# Shaping a nanobody against ribosomal protein uL29

The surface this nanobody covers combines an extended N-terminal segment with helical faces that mix charged and aliphatic side chains. It belongs to large ribosomal subunit protein uL29 from Candidatus Naiadarchaeales.

Target sequence: MAIIRKKELKAMPQSELGAKLKELRQELLSTRAKTASTKVADNPGKYKQIKKTIARIKTIASQRRYKIE

Starting nanobody: QVQLVESGGGSVQAGGSLRLSCAASGSTLAVSMYGWFRQAPGKEREGVAALLTRSGETYYANSVKGRFTVSLDNAKNTVYLQMNSLKPEDTALYYCAADLLSSDEPLRPNSYQYWGQGTQVTVSA

All structures and binding outcomes here are computed predictions, with nothing measured at the bench. Numbering runs sequentially along each chain, without an antibody scheme. Mutations are always in the binder, and each mutant is compared with the parent sequence, meaning the best design so far.

## The helix face around target Glu23 and Glu27

Under serine 27 to leucine plus tyrosine 112 to arginine, the predicted interface becomes weaker. Ser27 in CDR1 hydrogen bonds to target Glu23, which a leucine side chain cannot do, while Tyr112 only grazes target Lys46. The mutant has no reliable placement, so the missing hydroxyl is only a possible cause.

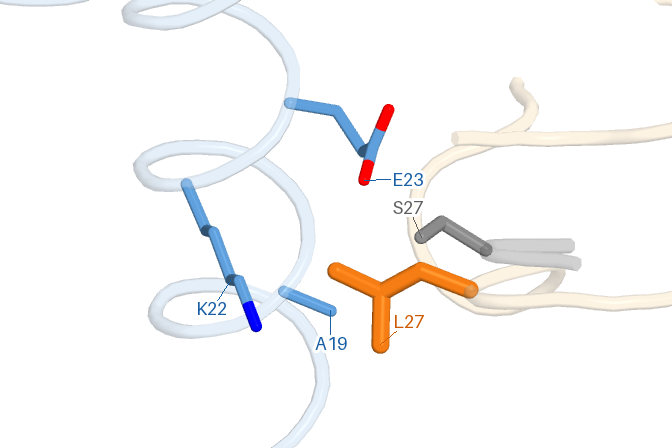
Serine 27 to leucine near target Ala19, Lys22 and Glu23, with the old side chain gray, the new one orange and target residues blue. Only one of the repeated predictions is pictured each time, with dashes for its possible hydrogen bonds; the description keeps to bonds found in a majority of the models.

Here's the takeaway for valine 31 to glutamate with glutamine 113 to tyrosine: predicted binding deteriorates. In the parent, Val31 brushes target Lys20 and Gln113 rests against target Glu27. The new contacts are uncertain, and the added charge cannot be separated from the added bulk.

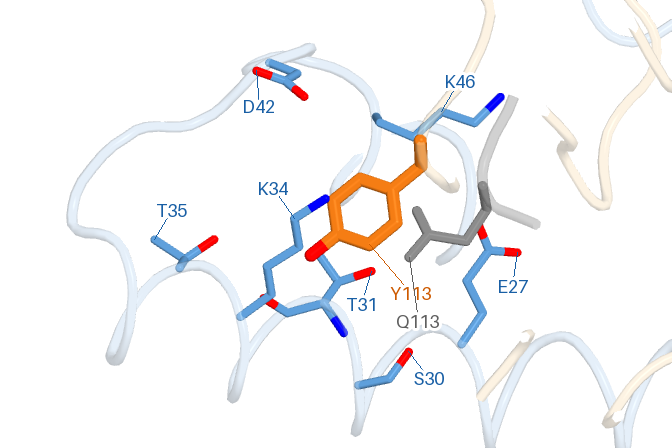
Glutamine 113 to tyrosine, with target Glu27, Ser30 and Lys46.

Relative to the parent sequence, leucine 100 to arginine is expected to bind worse. Leu100 in CDR3 lies against target Glu23, Leu24 and Glu27, and its backbone hydrogen bonds to target Lys20. No dependable complex emerges with arginine. Despite the nearby acids, this spot seems to prefer a compact hydrophobic group.

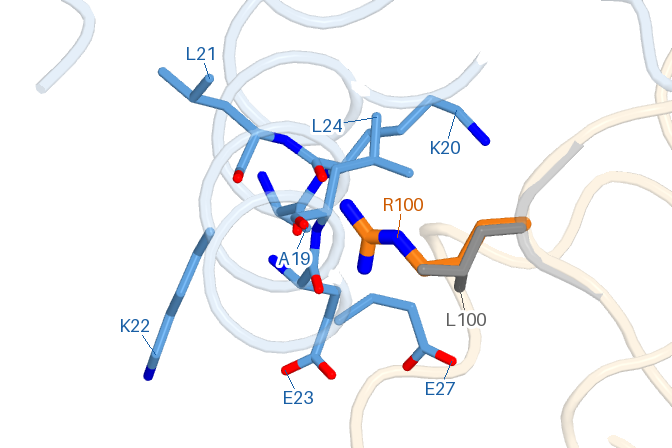
Leucine 100 to arginine, overlaid on the parent's pose beside target Glu23, Leu24 and Glu27.

## The target's N-terminus and neighboring helices

With serine 102 to threonine and aspartate 104 to threonine, the modelled interface becomes stronger. The hydrogen bonds stay the same, with position 102 bonding to the backbone of target Ile3 and position 104 to that of target Met1. Beta-branched threonine may favor the extended shape this pairing needs, though neither mutation is isolated. Both enter the parent sequence.

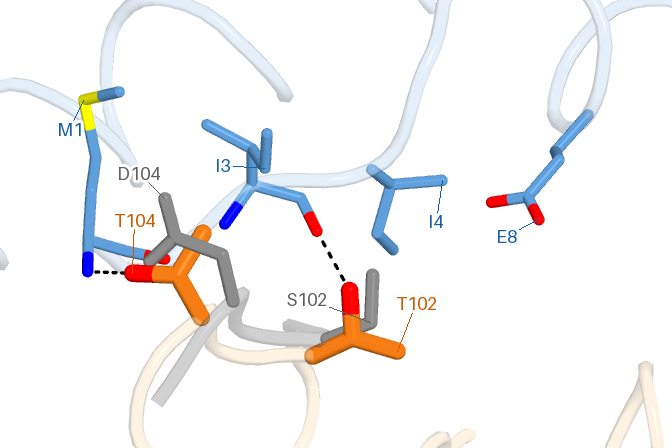
Serine 102 and aspartate 104 to threonine, with target Met1 and Ile3.

The takeaway for arginine 54 to lysine with threonine 104 to valine is that computed binding declines. Arg54 in CDR2 leans on target Met12 and forms a salt bridge with target Glu16, while Thr104 bonds to the backbone of target Met1. The mutant's position is unresolved, but losing either the broad guanidinium group or the hydroxyl could matter.

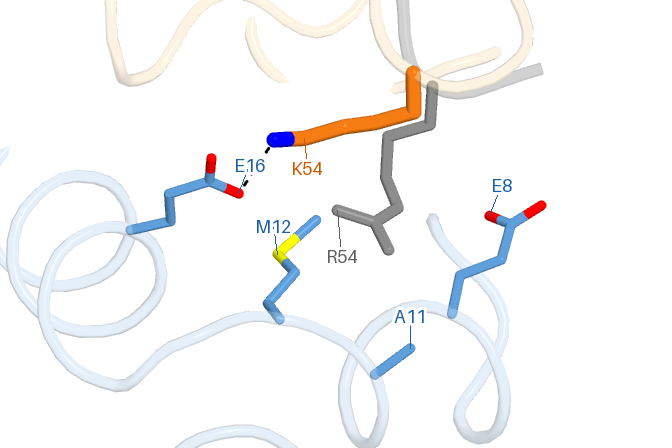
Arginine 54 to lysine, with target Met12 and Glu16.

Compared with the parent sequence, serine 32 to alanine plus leucine 101 to isoleucine is predicted to bind far worse, with no trustworthy pose. Alanine lacks the hydroxyl that Ser32 offers target Lys20. Leu101 nestles among target Ala2, Ile4, Leu24, Lys46, Gln49 and Thr53, where isoleucine's earlier branch may fit poorly.

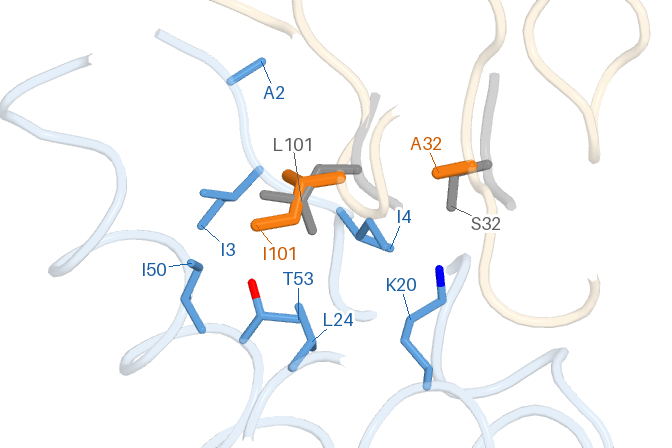
Leucine 101 to isoleucine and serine 32 to alanine, with target Ile4, Lys20, Leu24 and Thr53.

## Acidic patches around the site

Under glutamine 113 to lysine, the interface is predicted to strengthen. Both side chains sit against target Glu27, so a positive charge plausibly suits the spot, although no salt bridge appears. Elsewhere, binder Ala30 gains packing against target Lys20, and binder Leu29 eases away from target Glu16 and Ala19. Lys113 is carried forward.

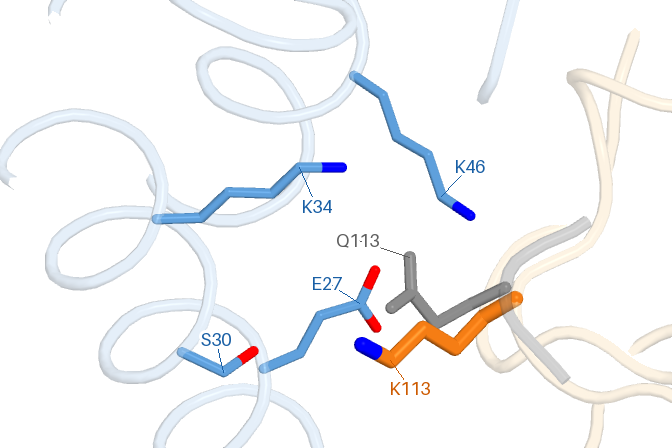
Glutamine 113 to lysine, with target Glu27, Ser30 and Lys46.

For leucine 29 to lysine with threonine 102 to arginine, the takeaway is poorer predicted binding. Position 29 still only skims target Ser15, Glu16 and Ala19. Arg102 keeps the backbone pairing with target Ile3 and adds packing and a salt bridge to target Glu8, but it loses threonine's side-chain hydrogen bond and approaches the positive target Arg5. Those costs may outweigh the new bridge.

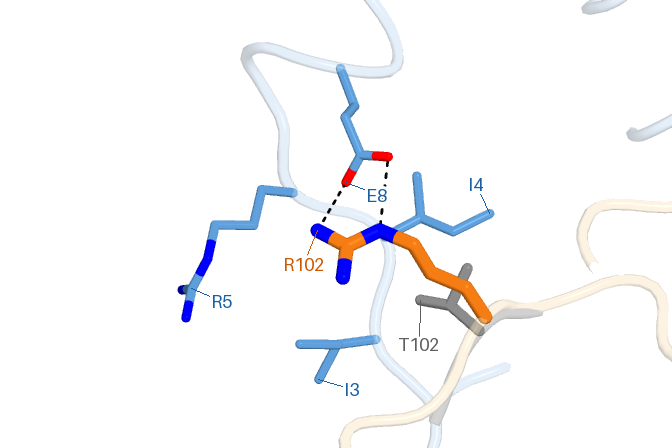
Threonine 102 to arginine, with target Ile3, Arg5 and Glu8.

Against the parent sequence, serine 27 to aspartate plus leucine 29 to phenylalanine is expected to bind far worse. Aspartate puts a negative charge where serine hydrogen bonds to target Glu23, and phenylalanine enlarges a side chain that hardly reaches the target. Repulsion is a reasonable guess, with no firm pose to confirm it.

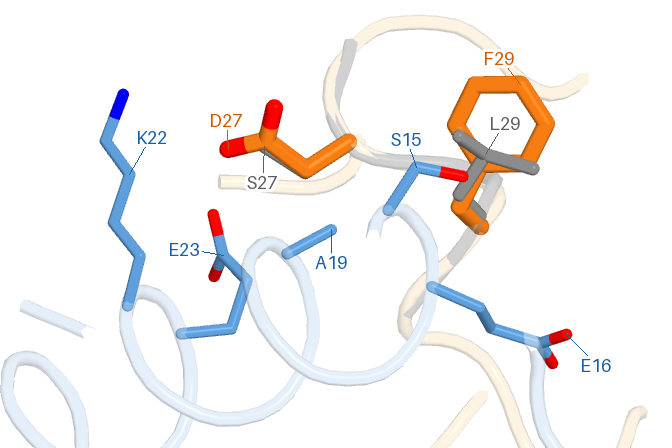
Serine 27 to aspartate and leucine 29 to phenylalanine, with target Glu16, Ala19 and Glu23.

## The pocket around target Ile4 and Leu24

Under leucine 101 to asparagine, the computed interface becomes far weaker, and the binder cannot be placed reliably. Leucine fills the space between target Ala2, Ile4, Lys46, Gln49 and Thr53. Asparagine has a similar outline but is polar, so this single mutation suggests that nonpolar packing matters greatly here.

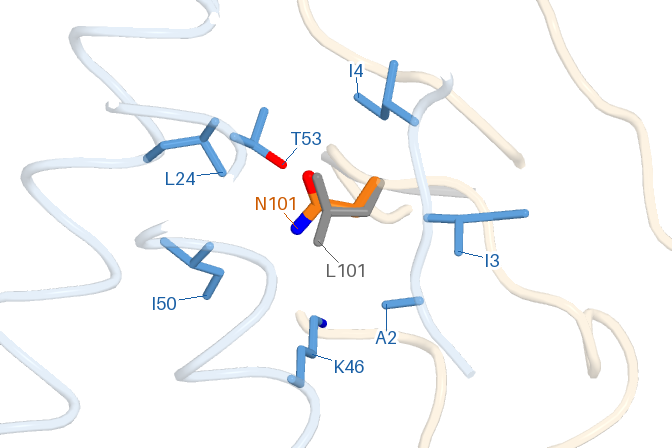
Leucine 101 to asparagine, overlaid on the parent's pose among target Ala2, Ile4, Lys46 and Thr53.

Here's the takeaway for valine 31 to glutamate with leucine 100 to tyrosine: predicted binding deteriorates sharply. Tyrosine may be too large for leucine's seat on target Glu23 and Leu24, though no convincing complex is available to check. Glu31, replacing a light touch on target Lys20, appears in an earlier weakened mutant too and could share the blame.

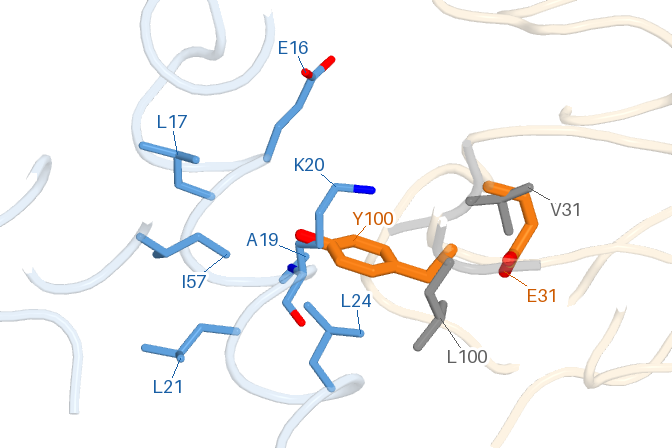
Leucine 100 to tyrosine and valine 31 to glutamate, overlaid on the parent's pose near target Lys20 and Leu24.

## The CDR1 edge and the CDR3 strand

Relative to the parent sequence, leucine 29 to glutamate plus serine 103 to glycine is modelled to bind far worse. Glu29 actually packs more against target Ala19, while position 103 stays marginal and loses its slight contact with target Ile3. The contacts explain little of the drop. Glycine may loosen CDR3, or the new acid may repel target Glu16.

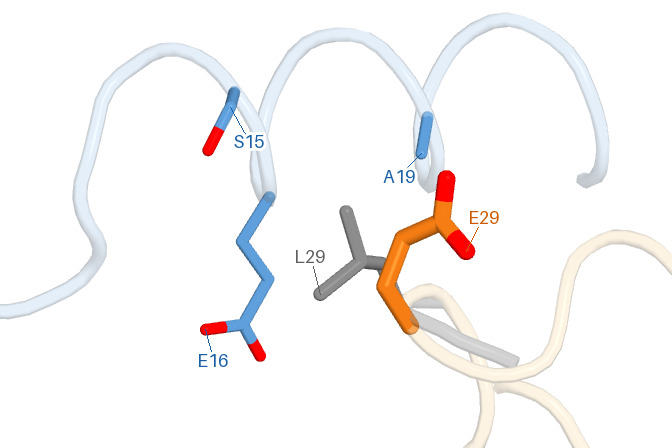
Leucine 29 to glutamate, with target Ser15, Glu16 and Ala19.

With threonine 102 to serine and lysine 113 to alanine, the predicted interface weakens. Serine preserves the hydrogen bonds to target Ile3, whereas alanine scarcely reaches target Glu27. That lost packing is the visible difference, but threonine's methyl group may also count.

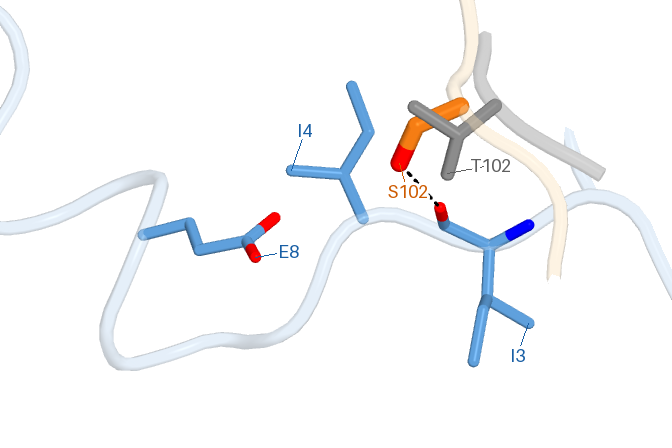
Threonine 102 to serine, with target Ile3, Ile4 and Glu8.

The takeaway for leucine 29 to tyrosine with threonine 102 to leucine is a large fall in expected binding. Leucine cannot supply threonine's side-chain hydrogen bond to target Ile3, and tyrosine adds bulk at the loose edge near target Ala19. With the mutant's pose uncertain, either could be responsible.

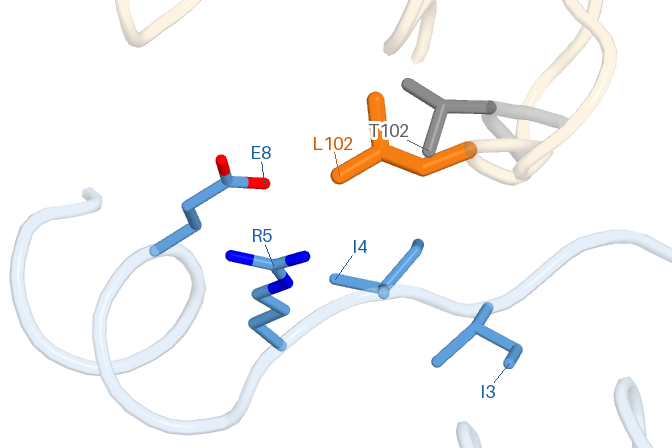
Threonine 102 to leucine, with target Ile3, Arg5 and Glu8.

## The surface from target Met12 to Leu24

Compared with the parent sequence, arginine 54 to tyrosine plus leucine 100 to valine is predicted to bind worse. Tyr54 finds no lasting contact, giving up target Met12 and the salt bridge to target Glu16. Val100 loses a backbone hydrogen bond but packs against target Lys20, Glu23 and Leu24, and binder Tyr114 gains a hydrogen bond to target Glu23. Position 54 looks the likelier cause.

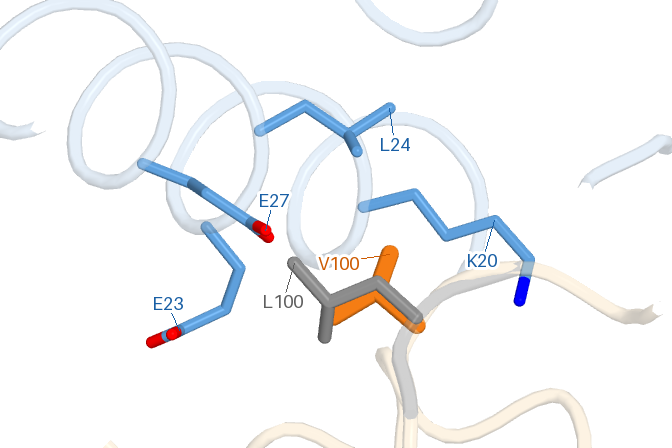
Leucine 100 to valine, with target Lys20, Glu23 and Leu24.

Under serine 32 to tryptophan and arginine 54 to lysine, the modelled interface becomes far weaker. Trp32 trades the hydrogen bond to target Lys20 for packing against target Ile4, Leu9, Met12 and Lys20. Lys54 keeps the bridge to target Glu16 but leaves target Met12. Binder Glu57 gains a salt bridge to target Arg5, while binder Ala30 loses target Ala19. The large ring may push the loops out of place despite its added contacts.

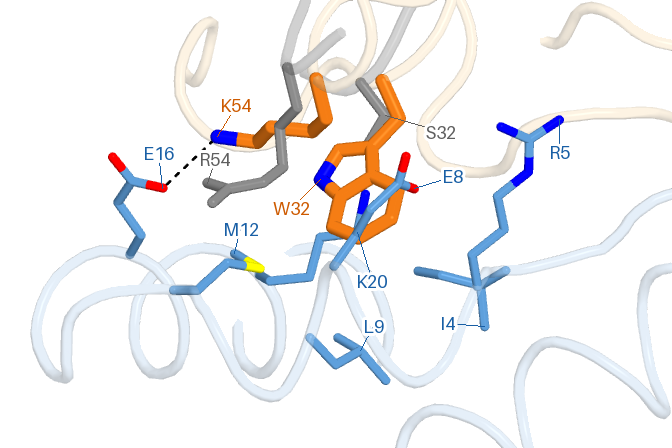
Serine 32 to tryptophan and arginine 54 to lysine, with target Met12, Glu16 and Lys20.

## CDR3 beside target Glu27 and Lys46

For alanine 30 to serine with lysine 113 to tryptophan, the takeaway is much poorer computed binding. Ala30 tucks against target Ala19, Lys20 and Glu23, where a hydroxyl may be unwelcome, and tryptophan replaces the charge beside target Glu27 with a bulky ring. No clear binding mode remains to distinguish these effects.

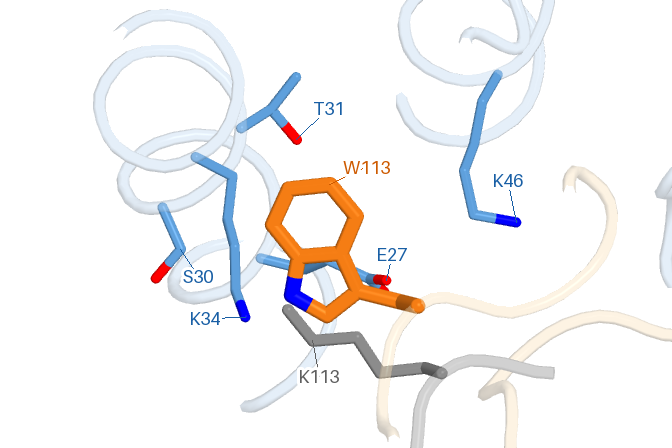
Lysine 113 to tryptophan, with target Glu27, Ser30 and Lys34.

Against the parent sequence, serine 103 to isoleucine plus lysine 113 to asparagine is expected to bind far worse. Ser103 only brushes the target's N-terminus, so isoleucine may have little to pack against, and the short, neutral asparagine may serve target Glu27 poorly. Both are inferences, since the mutant's placement is unreliable.

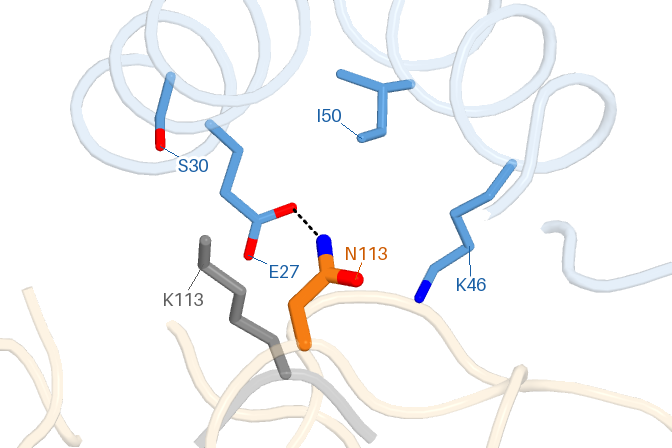
Lysine 113 to asparagine, with target Glu27, Ser30 and Lys46.

Under leucine 100 to valine with serine 111 to leucine, the predicted interface becomes stronger. Val100 again packs against target Lys20, Glu23 and Leu24 without the backbone hydrogen bond. Where Ser111 only grazes target Lys46, Leu111 bonds to it through its backbone and rests on target Ala2. Binder Leu29 settles onto target Ser15, Glu16 and Ala19, while binder Thr104 loses its bonds to target Met1. The added nonpolar packing may explain the gain, but the credit belongs to the pair, and both are kept.

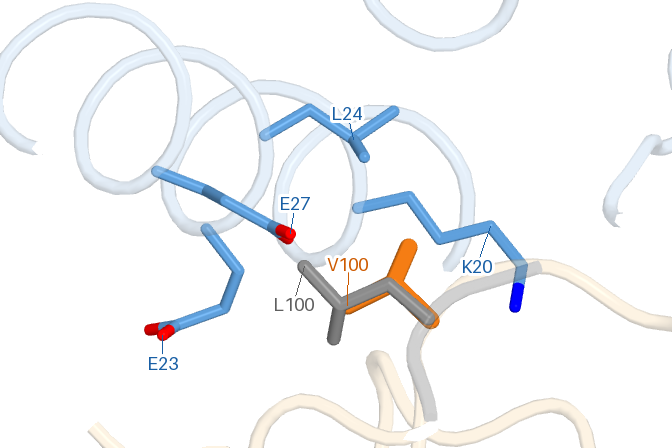
Leucine 100 to valine, with target Lys20, Glu23, Leu24 and Glu27.

## The whole interface

The best design carries Val100, Thr102, Thr104, Leu111 and Lys113, all in CDR3. It is predicted to bind far better than the start, with moderate confidence in the modelled interface.

Final sequence: QVQLVESGGGSVQAGGSLRLSCAASGSTLAVSMYGWFRQAPGKEREGVAALLTRSGETYYANSVKGRFTVSLDNAKNTVYLQMNSLKPEDTALYYCAADVLTSTEPLRPNLYKYWGQGTQVTVSA

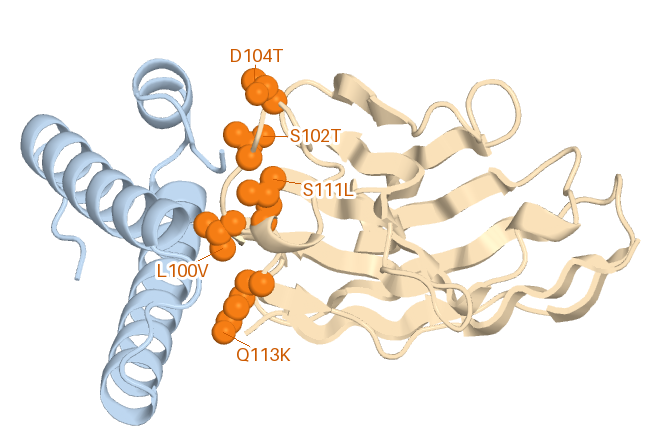
The final complex, with the target pale blue, the binder pale orange and side chains that differ from the start as orange spheres.

The predictions favor an aliphatic center on the binder: leucine at 101 between the target's N-terminus and helices, and valine at 100 paired with leucine at 111. Beside it, they favor threonines at 102 and 104, with 102 pairing along the backbone of target Ile3. Positive residues suit particular acids, with Arg54 at target Glu16 and Lys113 at target Glu27. CDR1 does best with small Ser27, Ala30 and Ser32 against target Lys20 and Glu23, and Leu29 at the edge, though that evidence comes from paired mutations.

The clearest things to avoid are a polar residue at 101 and a long charged one at 100. More tentatively, the predictions disfavor new aromatic rings, acids in CDR1, and trading a small hydrogen-bonding side chain for a large one merely because it touches more of the target.